Designing a nanobody against a Deinococcus IMPACT family protein

The target is a putative translation regulator of the IMPACT (imprinted ancient) family from Deinococcus, and the sequence here may cover just one domain. The site combines a helical face with neighboring strands and loops.

Target sequence: MNLGTGGLVRAYGGTAAACLSAAPRTLVRPRQTLTVSVPFEHVGALYHLLGTLDTVRGEETYGAHGVTLGAQLYPEDAGAFTRHLLDATRGAAVIEHGRGGA

Starting nanobody (VHH, 118 residues): QVKLEESGGGLVQAGGSLRLSCAASGRTSDIHFTGWFRQTPGKERELVAAILTRNGKMHYADSVKGRFTISRDNAKSTVYLQMNSLKPEDTAVYYCAALDLADGKLYWGPGTQVTVSS

Structure prediction before any mutation:
Amino acid sequence: MNLGTGGLVRAYGGTAAACLSAAPRTLVRPRQTLTVSVPFEHVGALYHLLGTLDTVRGEETYGAHGVTLGAQLYPEDAGAFTRHLLDATRGAAVIEHGRGGA
Amino acid sequence: QVKLEESGGGLVQAGGSLRLSCAASGRTSDIHFTGWFRQTPGKERELVAAILTRNGKMHYADSVKGRFTISRDNAKSTVYLQMNSLKPEDTAVYYCAALDLADGKLYWGPGTQVTVSS
């Protein structure tokens, strides 16, 4: 607290307070949902790729031959994620866009 | 690398029980899950049960729910499959597998035969 600046603070007080109170709020950007299924041998590749992105992950569902996972990621990341996952899994991944979408 | 070795397979009559063991050695610090899979001739391996390392959550195939129980003994680095109320359709080679997140690979044991006679 700068006690020696009372007159100057009065002259500029609103501006200084406005600057401090204008600290940025966290922006909430919408994510899109992908439903991703991979064979068990590719689950590690899936988790590695998701770890490179800002994602929200749902629970894993275990099937007879693989794992299915819901992931929320930003729309600008979806195309590259899809391409990289299909490449890393040699086309074995199944990726569905949208909530529960076909 | 993790190394897995199954034991406990054999011949049992329908309605009987067996306990399979999967002993893990080598690097086990980054295992995501350990699971039991089975394979009949002409078919792909399929998941029977899995246990997650981090929280112990268990998953079962519908065909074995209520009859099979997966469990883990961390002190022995061993995962078990208790198989009760066995049926002839449970006849298969049973494989232990572990997913190592450090290298992203799924590692397999050599398998153990389970034969359920009618």

Numbering runs sequentially along each chain and follows no antibody scheme. The structures are modeled, so every effect on binding is a prediction rather than a measurement.

At the start, the nanobody's CDR1 and CDR3 meet the target's helix around V43 and Y47, CDR2 lies against target strand residue Y62, and the framework touches target loop residues F40, A64 and H65. Each mutant is made from the current lead, meaning the best design so far, and compared with it. All mutations are in the binder.

1. L101F changes a CDR3 leucine that rests against target Y47. With L101F, this binder is predicted to grip the target far worse, so the starting design stays the lead. The mutant has no reliable bound pose to inspect. A rigid ring may not fit where leucine does, but that is a guess.

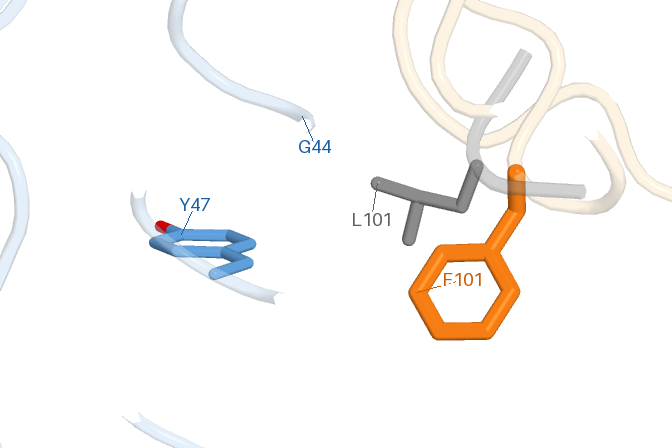
L101F near target G44 and Y47, with the mutant laid onto the earlier pose, the old side chain in gray, the new one in orange and target residues in blue. The close-ups each come from a single predicted structure, whose polar contacts are dashed; the text follows the consensus of the predictions, so the two can differ.

2. A50L enlarges a CDR2 alanine that touches target Y62. The A50L variant shows improved predicted binding and becomes the current lead. L50 still contacts Y62, while binder F33 and L47 lose their contacts with that ring. The larger aliphatic side chain probably covers the tyrosine better, enough to outweigh what its neighbors give up.

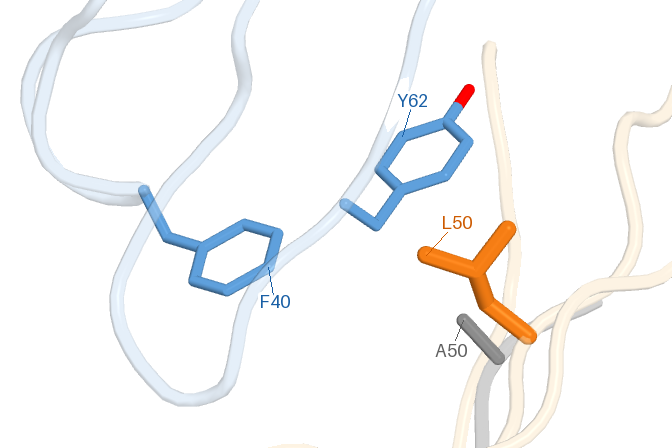
A50L with target F40 and Y62.

3. L99F puts a ring in place of a CDR3 leucine that contacts target V43. Summary for L99F: a neutral change in the prediction, and it is not kept. F99 reaches target G44 and Y47 as well as V43, and binder F33 regains target Y62. There seems to be room for the ring, but touching more residues does not automatically help.

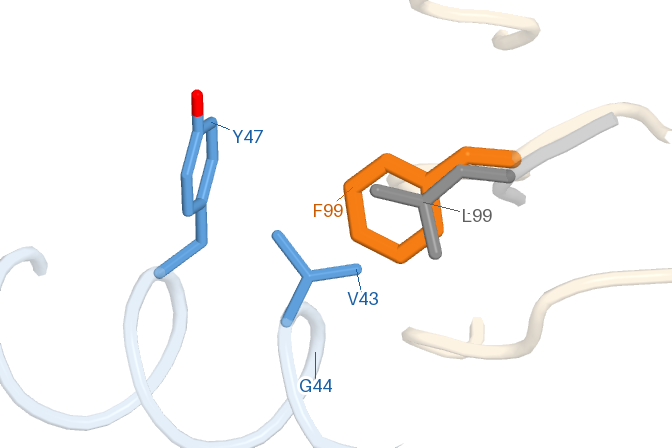
L99F with target V43, G44 and Y47.

4. F33M, L99F and L106T come together. F33 in CDR1 and L106 in CDR3 both lie against target F40, and L99 against target V43. The short version for this trio: likely much worse binding. M33 moves to target V43 and Y62, F99 touches F40 and V43, and T106 hydrogen bonds to the backbone of target E41. Binder H32 also loses a hydrogen bond to target Y47, and binder L47 its packing against target A64. Since L99F alone is neutral, I suspect the loss of the original hydrophobic cover on F40, though no single mutation can be blamed.

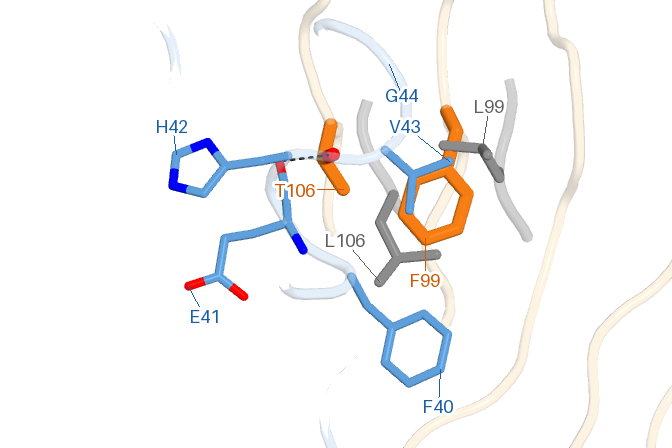
L99F and L106T beside the target stretch from F40 to G44.

5. H32L replaces a CDR1 histidine that sits against target Y47 and hydrogen bonds to both it and target E60. Predicted affinity for the H32L variant stays about the same, so the lead keeps histidine. L32 retains only the nonpolar contact with Y47. Those hydrogen bonds may be worth little overall, as often happens when water can satisfy the same groups.

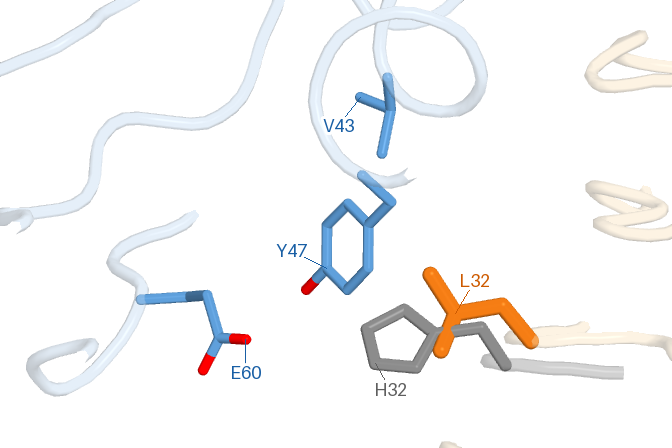
H32L with target V43, Y47 and E60.

6. F33L swaps the CDR1 ring that contacts target F40 for an aliphatic side chain. With F33L in place, the binder is predicted to underperform the current lead by a wide margin. L33 touches target Y62 and no longer F40. Leucine is still hydrophobic, so the likely issue is shape and reach, with the flat ring better suited to meeting F40.

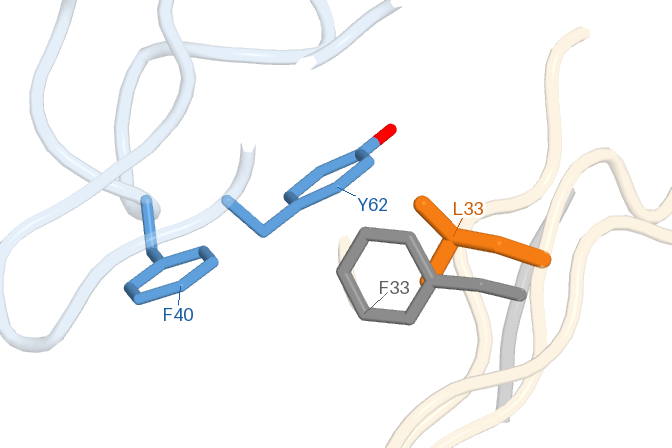
F33L with target F40 and Y62.

7. L52F enlarges a CDR2 leucine that only grazes target E60 and Y62. With L52F, this binder grips the target worse in the model. F52 does settle against Y62, but binder H32 loses its hydrogen bond to target E60 and binder F33 loses target F40. The added bulk seems to buy a local contact at the cost of CDR1's fit.

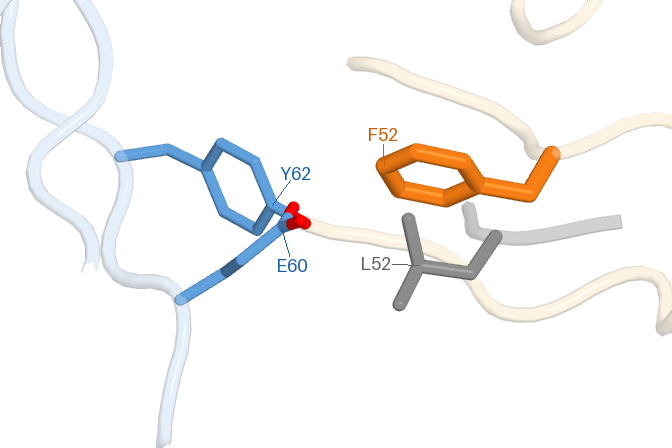
L52F with target E60 and Y62.

8. L50A, L52N and L106M alter the leucine on target Y62, the one skimming target E60 and Y62, and the one on target F40, respectively. This variant shows sharply reduced predicted binding, and no trustworthy pose emerges. Undoing the helpful A50L plausibly contributes, but the three effects cannot be separated.

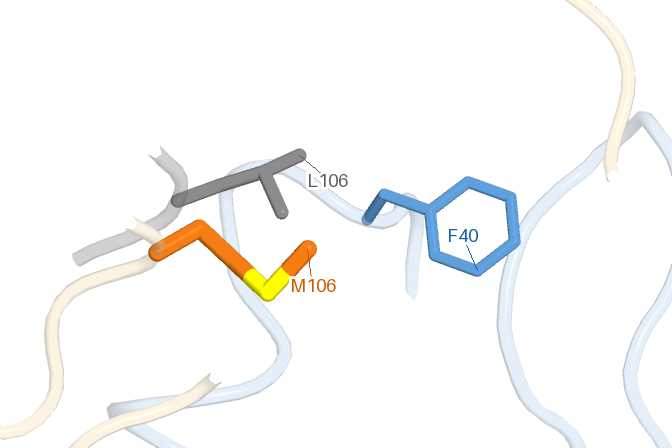
L106M with target F40.

9. L50A is paired with H59W. Both CDR2 residues contact target Y62, and binder H59 also hydrogen bonds to its backbone. Summary for this pair: a large predicted setback. The model cannot place the mutant with any certainty. Tryptophan evidently does not make up for the smaller residue at 50, and it may be too bulky to keep histidine's backbone interaction.

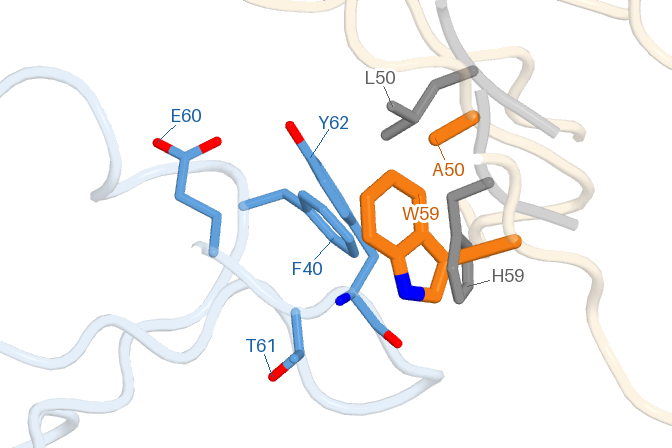
H59W and L50A with target F40, E60, T61 and Y62.

10. F33Y adds a hydroxyl to the ring that lies against target F40. The short version for F33Y: likely worse binding. Y33 makes only glancing contact with target F40 and V43, and binder H32 loses its hydrogen bond to target Y47. Being aromatic is apparently not enough, perhaps because the hydroxyl pushes the ring off this nonpolar patch.

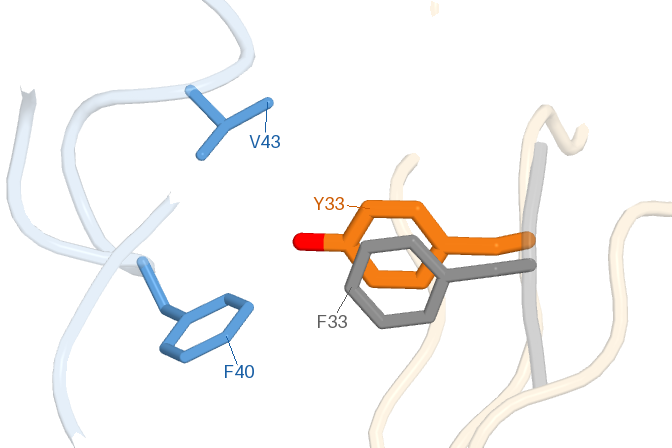
F33Y with target F40 and V43.

11. L50N, L52F and G104P are combined. L50 covers target Y62, L52 brushes target E60 and Y62, and G104 in CDR3 only just reaches target G44. Predicted affinity for this variant goes down steeply, with no dependable pose. L52F is already unfavorable alone. Asparagine at 50 could weaken the cover on Y62 and proline could distort CDR3, but neither is tested separately.

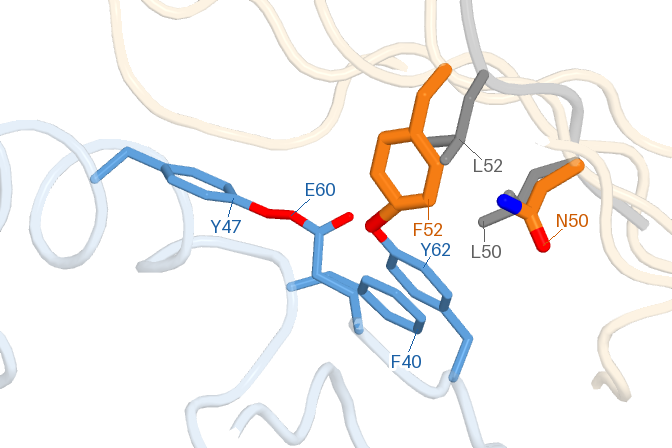
L52F and L50N with target F40, Y47, E60 and Y62.

12. F33Y comes with G104R, changing the ring on target F40 and the glycine near target G44. With both in place, the binder is expected to fall far short of the current lead. Y33 hydrogen bonds to the backbone of F40, R104 leans on target H48 and hydrogen bonds to it, and binder H32 again loses its bond to target Y47. The drop is larger than for F33Y alone, so arginine offers no rescue here. New polar contacts probably cannot replace the ring's packing.

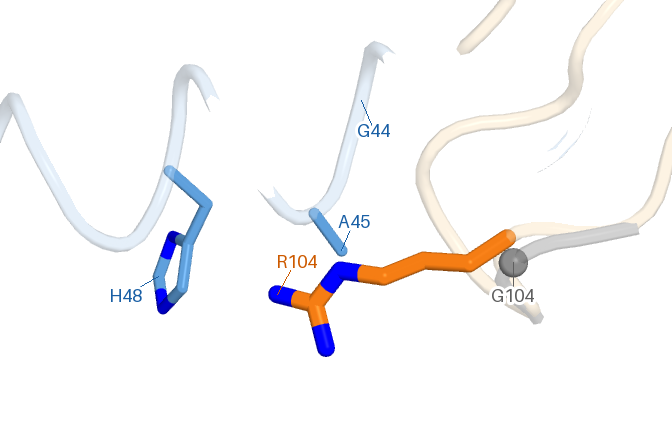
G104R with target G44, A45 and H48, with the old binder laid onto the new pose.

13. F33L and L101I change the residues that contact target F40 and Y47, respectively. With this pair, the binder is modeled to grip the target far worse, and its placement is uncertain. F33L causes a large loss by itself, so this says little about isoleucine at 101.

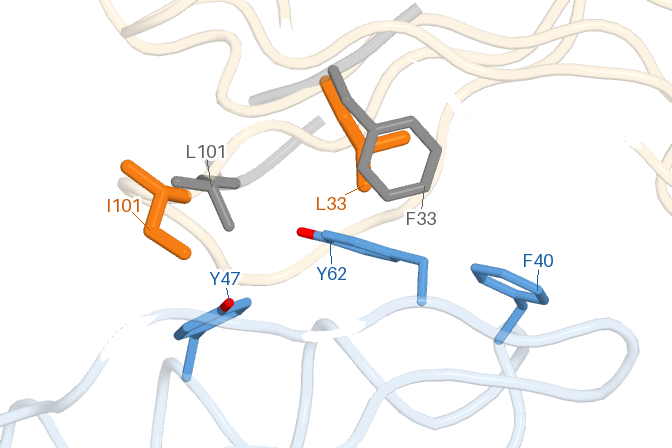
L101I and F33L with target F40, Y47 and Y62.

14. L52N, M58P and G104Y come together. L52 lightly touches target E60 and Y62, M58 in CDR2 has no stable target contact, and G104 skims target G44. This variant shows improved predicted binding and becomes the current lead, carrying all three mutations. Y104 lies across target G44, Y47 and H48, while N52 remains marginal and P58 stays off the target. Binder H32 gains packing against target E60, and binder F33 against target Y62. A glycine in a helix leaves a flat spot that suits a ring, so Y104 is an attractive explanation, although no mutant isolates it.

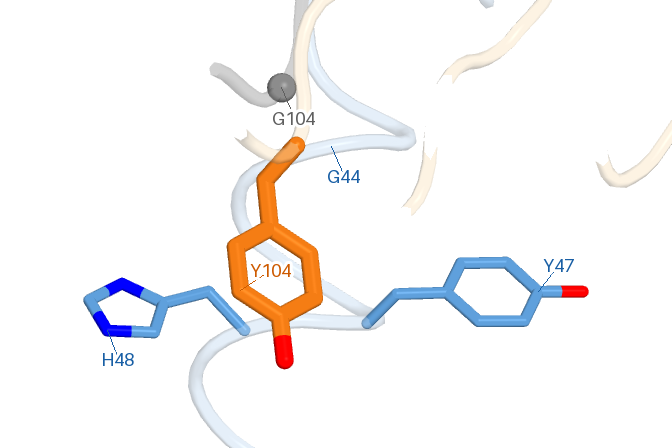
G104Y with target G44, Y47 and H48.

15. L50A, N52G and Y104G shrink the residue on target Y62, the one grazing target E60 and Y62, and the ring spanning target G44, Y47 and H48. Summary for this set: a major predicted setback. No convincing pose remains. Stripping side chains from both the strand and helix sides probably removes too much contact surface, though their individual shares are unknown.

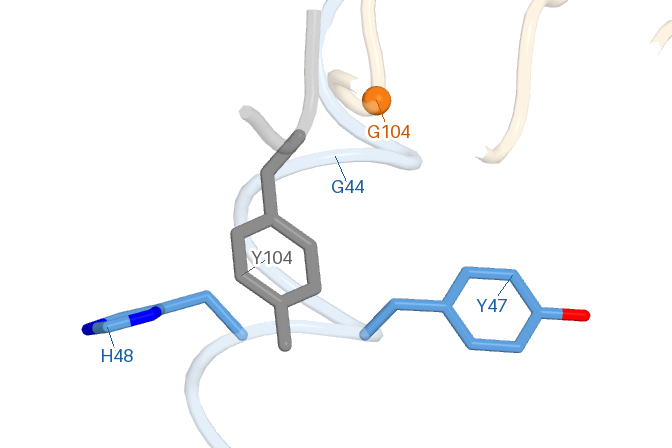
Y104G with target G44, Y47 and H48.

16. R54E is paired with L99F. R54 in CDR2 has no lasting target contact, and L99 now touches target V43 and Y47. The short version for this pair: likely better binding, and both mutations are kept. E54 forms a salt bridge with target R57, despite sitting near the like-charged target E60, and F99 covers target V43, G44 and Y47. Binder N52 now hydrogen bonds to target E60 and Y62, binder L47 gains target G63, and binder H32 loses its packing against E60. The earlier neutral result for L99F points toward the charge reversal, but the background has changed, so either or both may contribute.

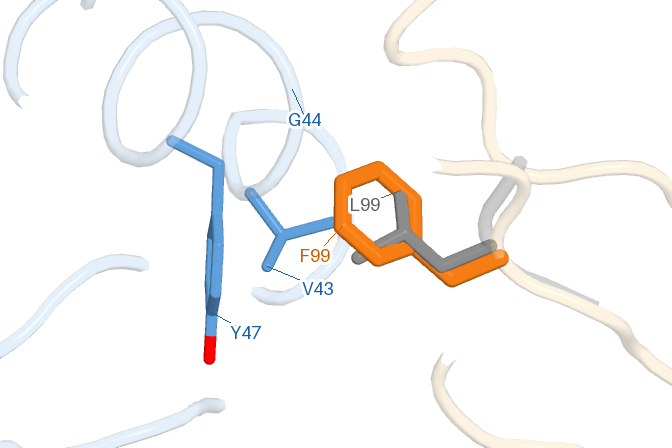
L99F with target V43, G44 and Y47.

The best design overall is mutant 16, which carries A50L, L52N, R54E, M58P, L99F and G104Y. It is predicted to bind far better than the starting nanobody, and its interface is modeled with confidence.

Final sequence: QVKLEESGGGLVQAGGSLRLSCAASGRTSDIHFTGWFRQTPGKERELVALINTENGKPHYADSVKGRFTISRDNAKSTVYLQMNSLKPEDTAVYYCAAFDLADYKLYWGPGTQVTVSS

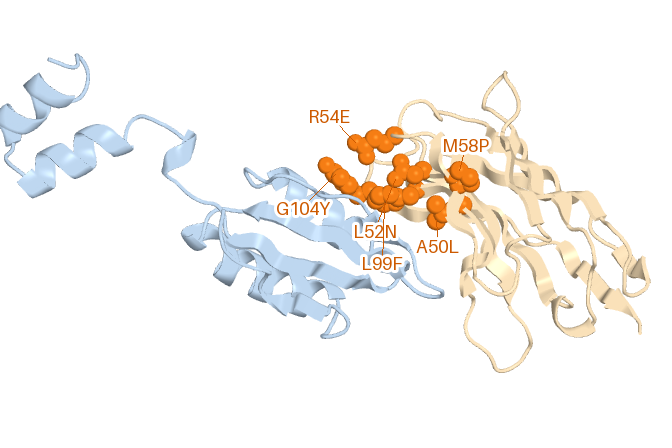
The whole final complex, with the target in pale blue, the binder in pale orange and side chains that differ from the start as orange spheres.

So what does this target want? The predictions favor hydrophobic cover over its exposed rings F40, Y47 and Y62. The clearest preferences are phenylalanine at binder 33 against target F40, leucine over alanine at 50 against target Y62, and leucine over phenylalanine at 101 against target Y47. Binder F37, L47 and L106 also surround target F40, H59 helps cover target Y62, and the backbones of R45 and L47 bond to the target's A64–H65 loop.

With less certainty, since they arrive in combinations, the predictions favor tyrosine at 104 along the target helix, asparagine at 52 beside target E60 and Y62, and glutamate at 54 facing target R57. Position 99 tolerates leucine or phenylalanine, and 32 tolerates histidine or leucine. The models argue against replacing F33, putting phenylalanine at 52 or 101, shrinking L50, and giving up nonpolar packing around target F40 in exchange for hydrogen bonds.